User: The target is an MBG domain-containing protein from Cyclobacteriaceae, possibly just one domain of it.

Target sequence: GVTITATDQTKVYGEANPTLTFTYGGLVNGDTKVTTEPSISTTATLNSGVGVYPITLEGGSDENYEITLVDGELEITKAGVSITATDQTKVYGEANPALTFTYSGLTNGDTKVTTEPSISTTAILNSGAGVYPITLEGGSDENYEIMLVDGELEITKAGVTITATDQTKVYGQANPALIFTYSGL

Starting minibinder: DIKFAIEVFIDFFFYFRRLYLQGEITAEEFRKILEELMEYFREEYGGDRRLARAIERARPMMERVIASR

Folding the sequences together gives this model.
């Protein structure tokens, strides 16, 4: 007898199915195939989610062989996606800008993951000049392995103008005091 | 550009993850390659906080992927 075995395959979510193949065991007399080969198919499609799907052989005949068909499996694995916090700046004393993030690696027409990460920063209204983290946390999707990339919020110094007030001495009077004024606060 | 370096690191991470899941490399090879990759980027980019954080996130992900098999 001859055994025809479907080859197990893998693909990443969003990829086209691989070419399905099978192999022979037990051919003799220099034979390379049966007269009528079986058909091979899978229920997985381009959009099928992560999981294990059958690769099915059907049919086949040869007057010289008893044929045994052995089905296979196509495993669909998670696609990789990264989610990157957008770097931001503000001037000391300003409210924080809206915190945002972007995707790289989405497929199958997806525009976001099922559960998006949270985004936050330790900077607050009165945080001093410097660099603060913008942190992503969480996120999940059954079809994606998520890599998070944190960002930074830079707080730049505010401008303060210190203006020396001109002084004049009137004839016969005591010296006036030097006066400073502030602007930009 | 540190953001570009992080993108390259993540691209290599997902590439070798794919090879492992497809059976083209062993768990031992996957771990070794990724640890060398992490060390290379850490050395080249001198302790940048965003890169260090990406590496911190990648290591438990690598271990989870290995355990899934």
């Amino acid at each position: 007898g001859v055994t025809i075995t479907a080859t197990d395959q893998t693909k990443v979510y969003g990829e086209a199915n691989p070419t399905l193949t099978f192999t022979y065991g037990g051919l003799v007399n220099g034979d390379t195939k049966v007269t009528t080969e079986p058909s091979i198919s899978t229920t997985a499609t381009l959009n099928s989610g992560v999981g294990v799907y059958p690769i099915t052989l059907e049919g086949g005949s040869d007057e010289n062989y008893e044929i045994t068909l052995v089905d296979g499996e196509l495993e669909i694995t998670k696609a990789g996606v990264s989610i990157t916090a957008t770097d931001q700046t503000k001037v000391y004393g300003e409210a924080n800008p809206a915190l945002t993030f972007t995707y790289s690696g989405l497929t199958n027409g997806d525009t976001k993951v099922t559960t998006e990460p949270s985004i936050s920063t330790t900077a607050i209204l009165n945080s001093g000049a410097g660099v603060y983290p913008i942190t992503l946390e969480g996120g999940s999707d059954e079809n994606y392995e998520i890599m998070l990339v944190d960002g930074e919020l830079e707080i730049t110094k505010a401008g303060v103008t210190i203006t020396a007030t001109d002084q004049t001495k009137v004839y016969g009077q005591a010296n006036p005091a030097l006066i400073f004024t502030y602007s930009g606060l | 550009d540190i953001k570009f370096a992080i993108e390259v690191f993540i691209d290599f991470f997902f590439y070798f993850r794919r090879l492992y899941l497809q059976g083209e490399i062993t768990a031992e090879e996957f771990r070794k390659i990724l640890e060398e990759l992490m060390e290379y980027f850490r050395e080249e980019y001198g302790g940048d906080r965003r890169l260090a954080r990406a590496i911190e996130r990648a290591r438990p992900m690598m271990e989870r992927v290995i355990a899934s098999r």

Where does the binder sit?

Advisor: Its first and third helices lie against a site made mostly of strands. There the target presents nonpolar M147 and V149 along with acidic D87, E145, D150 and E152. The structures and the effects on binding are computed estimates, with no experimental test behind them. Each candidate is built on the best design so far, called the reference, and compared with it. Residues belong to the binder unless marked as the target's.

User: What does R50K/M61I do?

Advisor: It is predicted to be helpful and becomes the reference. In helix 3, K50 keeps the salt bridge to target D87 but gives up the one to target E152. I61 touches target E145 and M147 as methionine does. The stiffer isoleucine may fit better, but the contacts don't explain the gain.

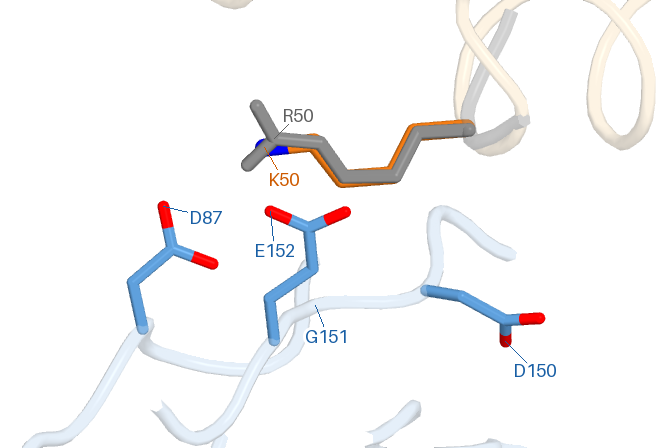
R50K beside target D87, D150, G151 and E152, with the old side chain gray, the new one orange and target residues blue. Here and below, any dashes link polar atoms that lie close in one sampled model; some don't hold up in repeat predictions, and the text doesn't count them.

User: And K3Y/L21Y/R53G?

Advisor: These edits are predicted to be harmless but bring no gain, so the reference stays. In helix 1, Y3 trades a salt bridge with target D87 for a hydrogen bond and added packing, while Y21 still meets target T77. G53 loses the salt bridges to target E137 and D150. Gains and losses may cancel.

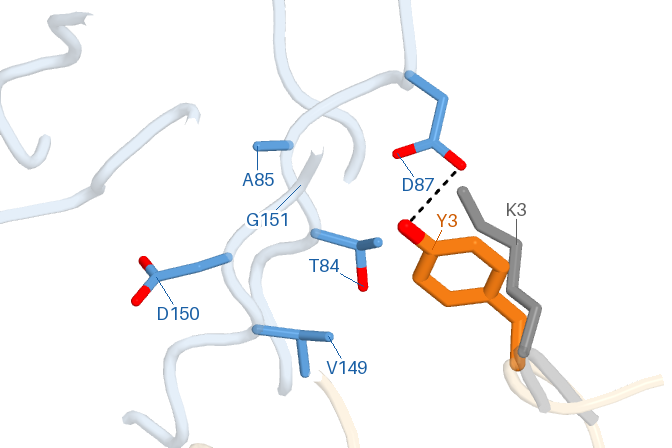
K3Y near target T84, D87 and V149.

User: How does F13L/R17Q fare?

Advisor: This helix 1 pair is predicted to be harmful. L13 hardly reaches target M147, which phenylalanine rests against. Q17 still touches target E145 but loses the salt bridge to it and the hydrogen bond to the backbone of target K78. Either shortened side chain could be responsible.

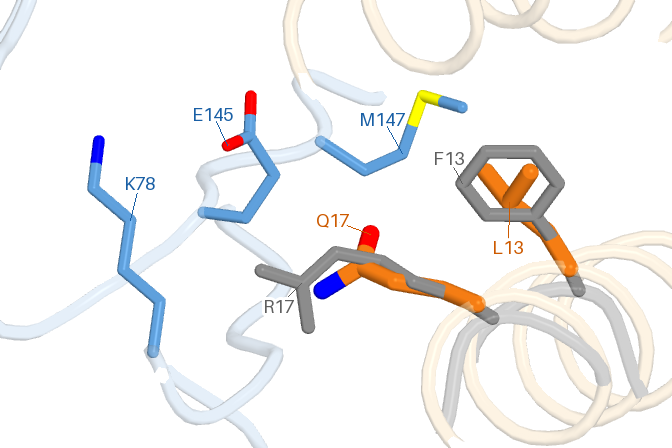
F13L/R17Q with target K78, E145 and M147.

User: What about I6M/I61V?

Advisor: The predicted effect is harmful. M6 keeps the contact with target V149, but the smaller V61 loses target M147, and the salt bridge from R17 to target E145 disappears. Valine may be too short to cover the methionine.

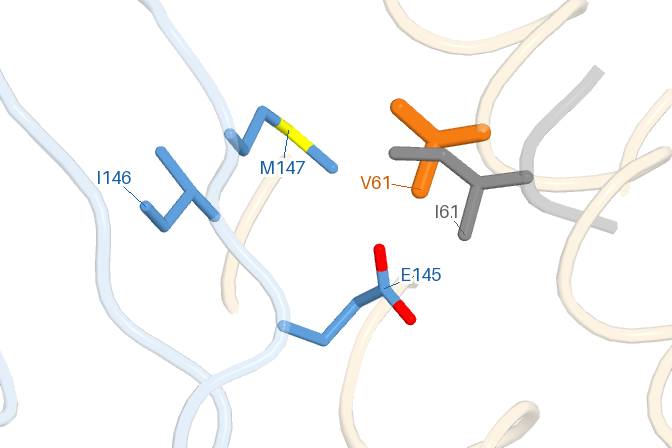
I61V beside target E145, I146 and M147.

User: What happens with F14H/R17Q/L21Q?

Advisor: It is predicted to be severely harmful. In the reference, F14 lies against target G80, V81, E145 and M147, R17 reaches target K78 and E145, and L21 meets target T77. The candidate cannot be placed reliably, so its contacts are unknown. Removing nonpolar surface and a charge together plausibly undermines this face of helix 1.

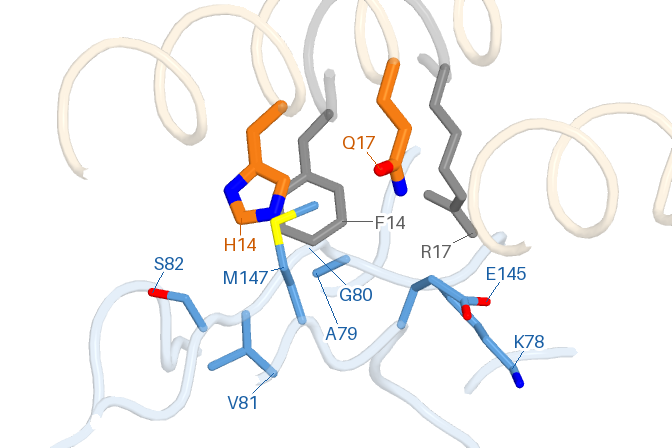
F14H/R17Q with target K78, G80, V81, E145 and M147.

User: And F13L/L21K?

Advisor: This candidate is predicted to be harmful. K21 still rests on target T77, but L13 again falls almost out of reach of target M147, and R69 loses its salt bridge to target E75. The recurrence suggests that the ring at 13 matters, though F13L never appears alone.

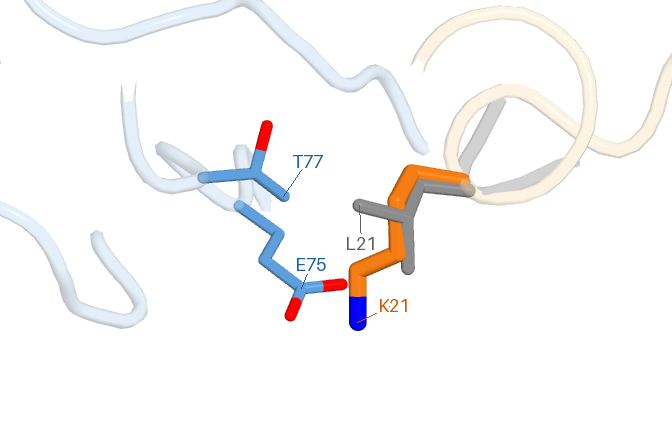
L21K near target E75 and T77.

User: What does F13Y/R17N give?

Advisor: A strongly harmful effect is predicted. Y13 preserves the contact with target M147, whereas N17 has no lasting contact with the target. Asparagine is probably too short to stand in for arginine, although the new hydroxyl at 13 could also carry a cost.

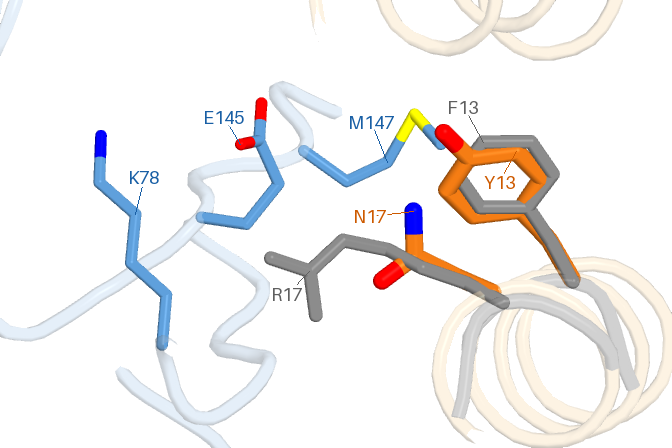
F13Y/R17N with target K78, E145 and M147.

User: How about R17Y/R57E?

Advisor: Together they are predicted to be harmful. Y17 keeps the hydrogen bond to the backbone of target K78 but cannot form a salt bridge with target E145. In helix 3, E57 keeps the backbone bond to target L148, losing that to target L136 and the salt bridge to target D150. An acidic surface likely disfavors this shift toward negative charge.

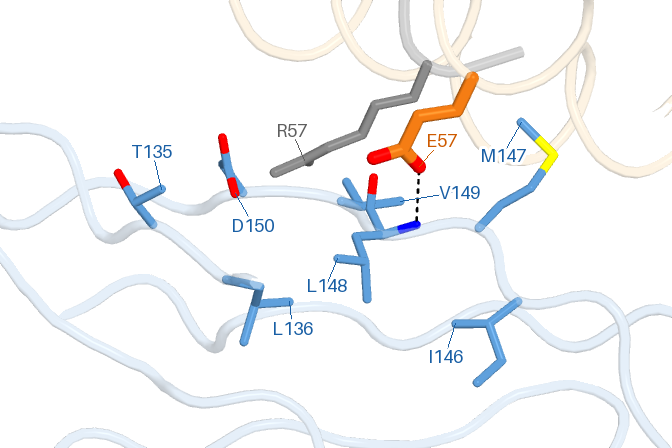
R57E beside target L136, L148 and D150.

User: And I10V/V65A?

Advisor: The pair is predicted to be harmless, about level with the reference, and is not kept. V10 holds on to target M147 but loses target S82, and A65 gives up only a glancing touch on target E145. The R17 salt bridge to target E145 also goes, so that bond alone seems dispensable here.

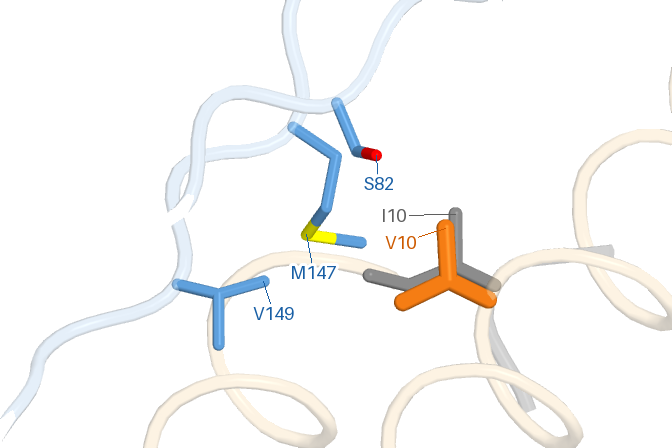
I10V near target S82, M147 and V149.

User: What comes of K3N/Q22G?

Advisor: It is predicted to be helpful, and both edits join the reference. N3 replaces the salt bridge to target D87 with a hydrogen bond, while position 22 only grazes target T10 before and after. A shorter polar side chain may be easier to hold in place, but the contacts don't reveal which edit matters.

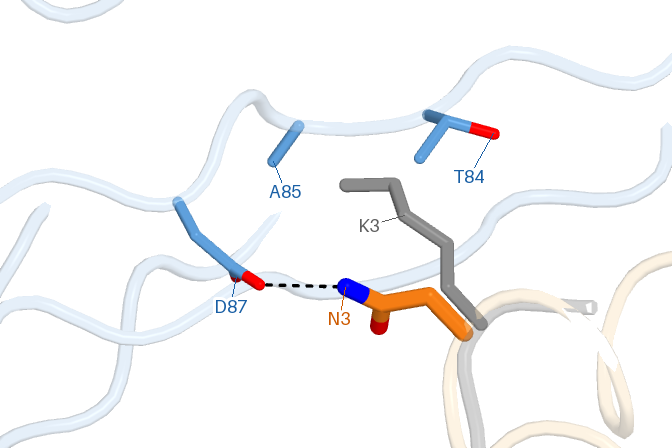
K3N with target T84, A85 and D87.

User: What about R53L/I61F/R69G?

Advisor: This combination is predicted to be very harmful. L53 touches target D150 but loses the salt bridges to it and to target E137, and the terminal G69 loses its link to target E75. F61 still meets target E145 and M147. Lost charge pairing is a plausible cause, and the bulkier ring may contribute.

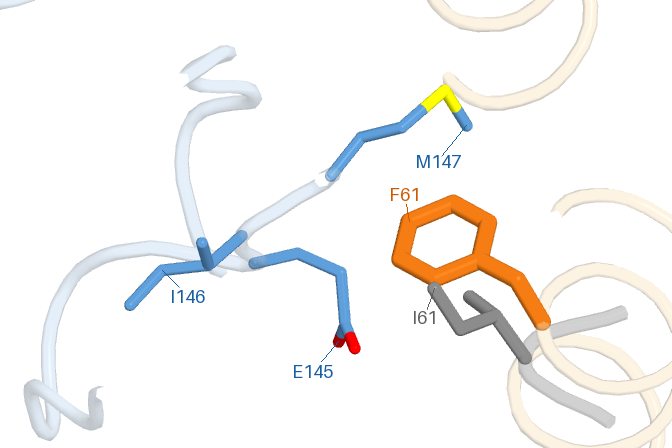
I61F beside target E145, I146 and M147.

User: How does F14Y/A58L do?

Advisor: It is predicted to be harmful. Y14 keeps the ring's contacts and adds hydrogen bonds to the backbone of target V81, E145 and M147. L58, like alanine, touches target M147, but F13 no longer does. The new bonds may not repay the cost of stripping water from a hydroxyl, or leucine may crowd its neighbors.

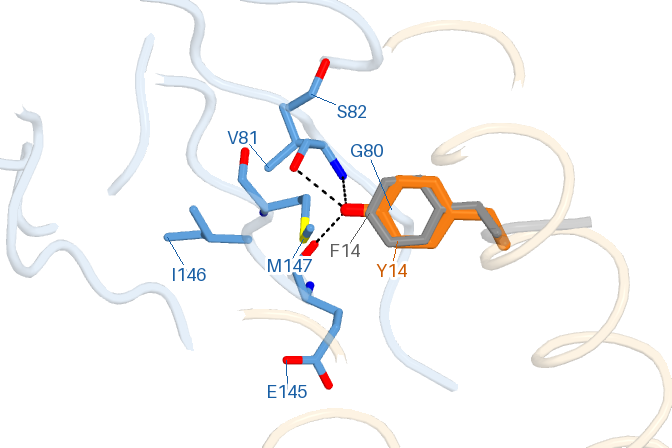
F14Y among target G80, V81, E145 and M147.

User: And I10L/F13I/I61R?

Advisor: The prediction is that they are harmful. R61 gains a salt bridge to target E145 and a hydrogen bond to the backbone of target I146. However, L10 loses target S82, I13 scarcely reaches target M147, and target E145 loses its packing with F14 and its salt bridge with R17. The polar gains apparently cannot offset the disturbed packing.

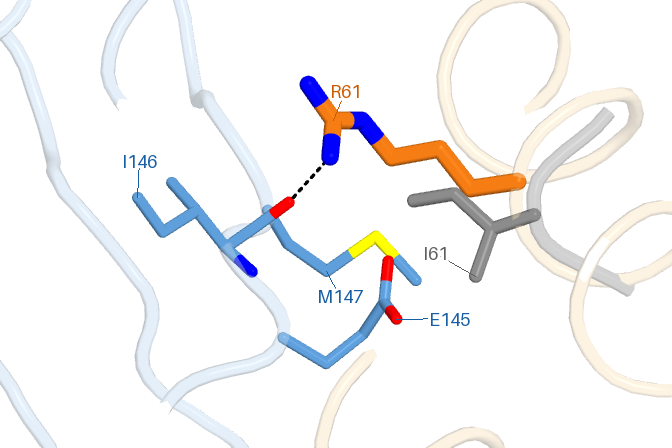
I61R with target E145, I146 and M147.

User: What does R17Y/L21A do?

Advisor: These edits are predicted to be harmful. Y17 keeps its contacts with target K78 but leaves target E145, and A21 only brushes target T77. F14 also parts from target E145, and R18 from target V12, suggesting that this end of helix 1 sits less snugly.

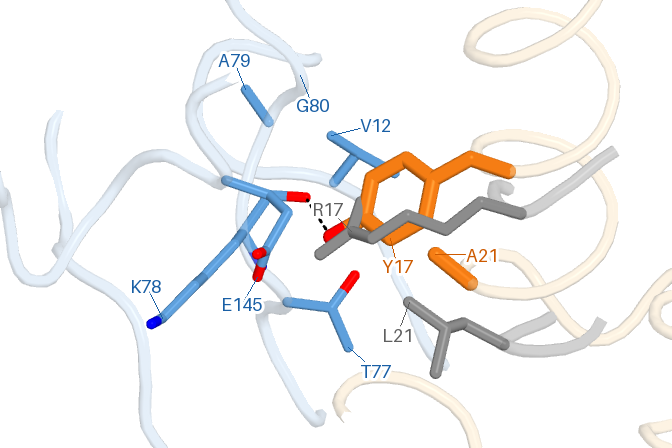
R17Y/L21A near target V12, T77, K78 and E145.

User: How about R49M/I61N?

Advisor: A severely harmful result is predicted. In helix 3, M49 loses target P133 and touches target E152 without the former salt bridge. N61 bonds to the backbone of target I146 and still meets target M147, but leaves target E145. R17 and R53 each lose a salt bridge too. Reduced positive charge and a polar amide beside the methionine could both play a part.

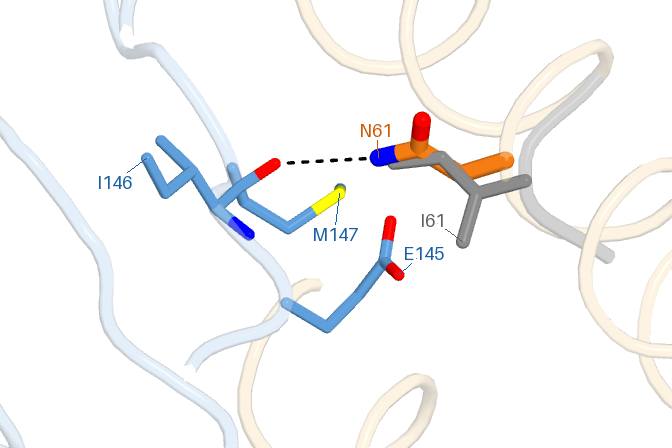
I61N beside target E145, I146 and M147.

User: And F14I/I61H/R64Y?

Advisor: This set is predicted to be harmful. I14 retains target G80 and M147 but loses target V81 and E145. H61 adds hydrogen bonds to target E145 and the backbone of target I146, while Y64 swaps its salt bridge with target E145 for packing. I6, I10 and L21 all lose contacts, so helix 1 may seat poorly without the ring at 14.

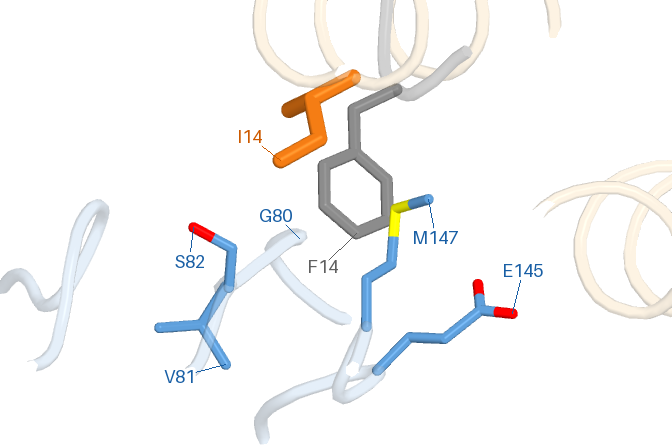
F14I with target G80, V81, E145 and M147.

User: What happens with D1S/E7Q/A54V?

Advisor: The candidate is predicted to be helpful and becomes the reference. In helix 3, V54 packs against target M147 and V149, where alanine only skims the methionine. In helix 1, Q7 forms a hydrogen bond to target S82, whereas glutamate has no stable contact. Position 1 has none either way. Fuller packing, the new bond and less negative charge facing an acidic site may all contribute.

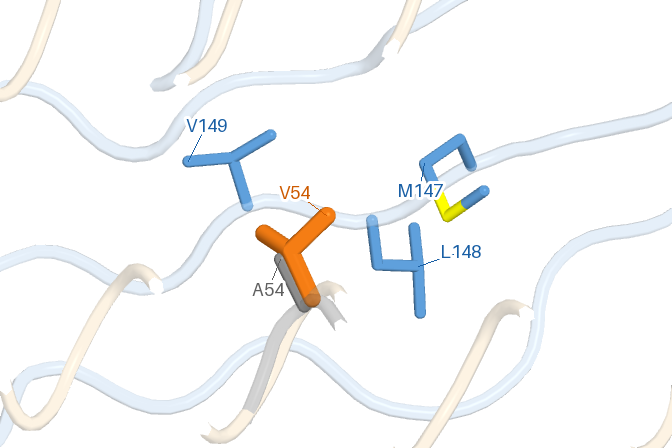
A54V beside target M147, L148 and V149.

User: What about I10L/R49L?

Advisor: It is predicted to be harmful. L10 keeps target M147 but loses target S82, and L49 gives up a faint contact with target P133. Q7 also loses its hydrogen bond, F14 leaves target E145, and V54 leaves target M147. Since valine at 10 loses target S82 in a harmless candidate, the trouble may be leucine's shape disturbing its neighbors, or the charge removed at 49.

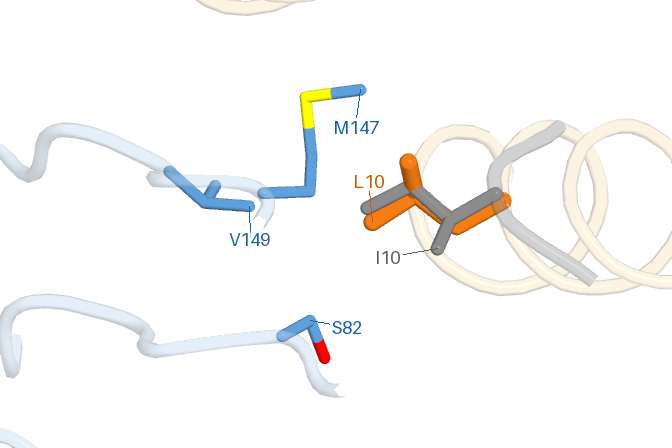
I10L near target S82, M147 and V149.

User: Which design comes out best?

Advisor: The one carrying D1S/K3N/E7Q/Q22G/R50K/A54V/M61I. It is predicted to be far better than the start, with a confidently modeled interface.

Its sequence: SINFAIQVFIDFFFYFRRLYLGGEITAEEFRKILEELMEYFREEYGGDRKLARVIERARPIMERVIASR

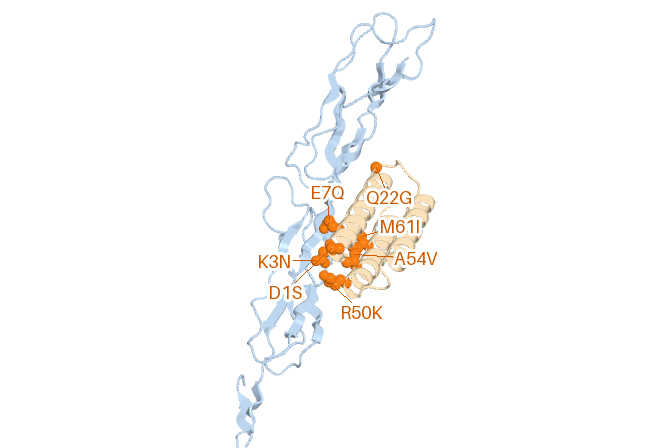
The final complex, with the target pale blue, the binder pale orange and side chains that differ from the start as orange spheres.

User: What does this target want from a binder?

Advisor: The predictions favor a closely fitted nonpolar cluster around target M147 and V149: phenylalanines at 13 and 14, isoleucines at 6 and 61, isoleucine or valine at 10, and valine at 54. Nearby, L21 covers target T77.

Around that cluster they favor long, positive side chains. R17 and R57 each reach both the target's backbone and an acidic residue, while R18, K50, R53, R64 and R69 add salt bridges. Neutral amides at 3 and 7 suit target D87 and S82.

They disfavor shortening or replacing R17, reversing the charge at 57, removing the rings at 13 or 14, and putting leucine at 10 or a smaller, aromatic or polar residue at 61. Extra hydrogen bonds within the cluster do not appear to make up for lost packing. Because every candidate combines edits, these preferences for individual positions remain inferences.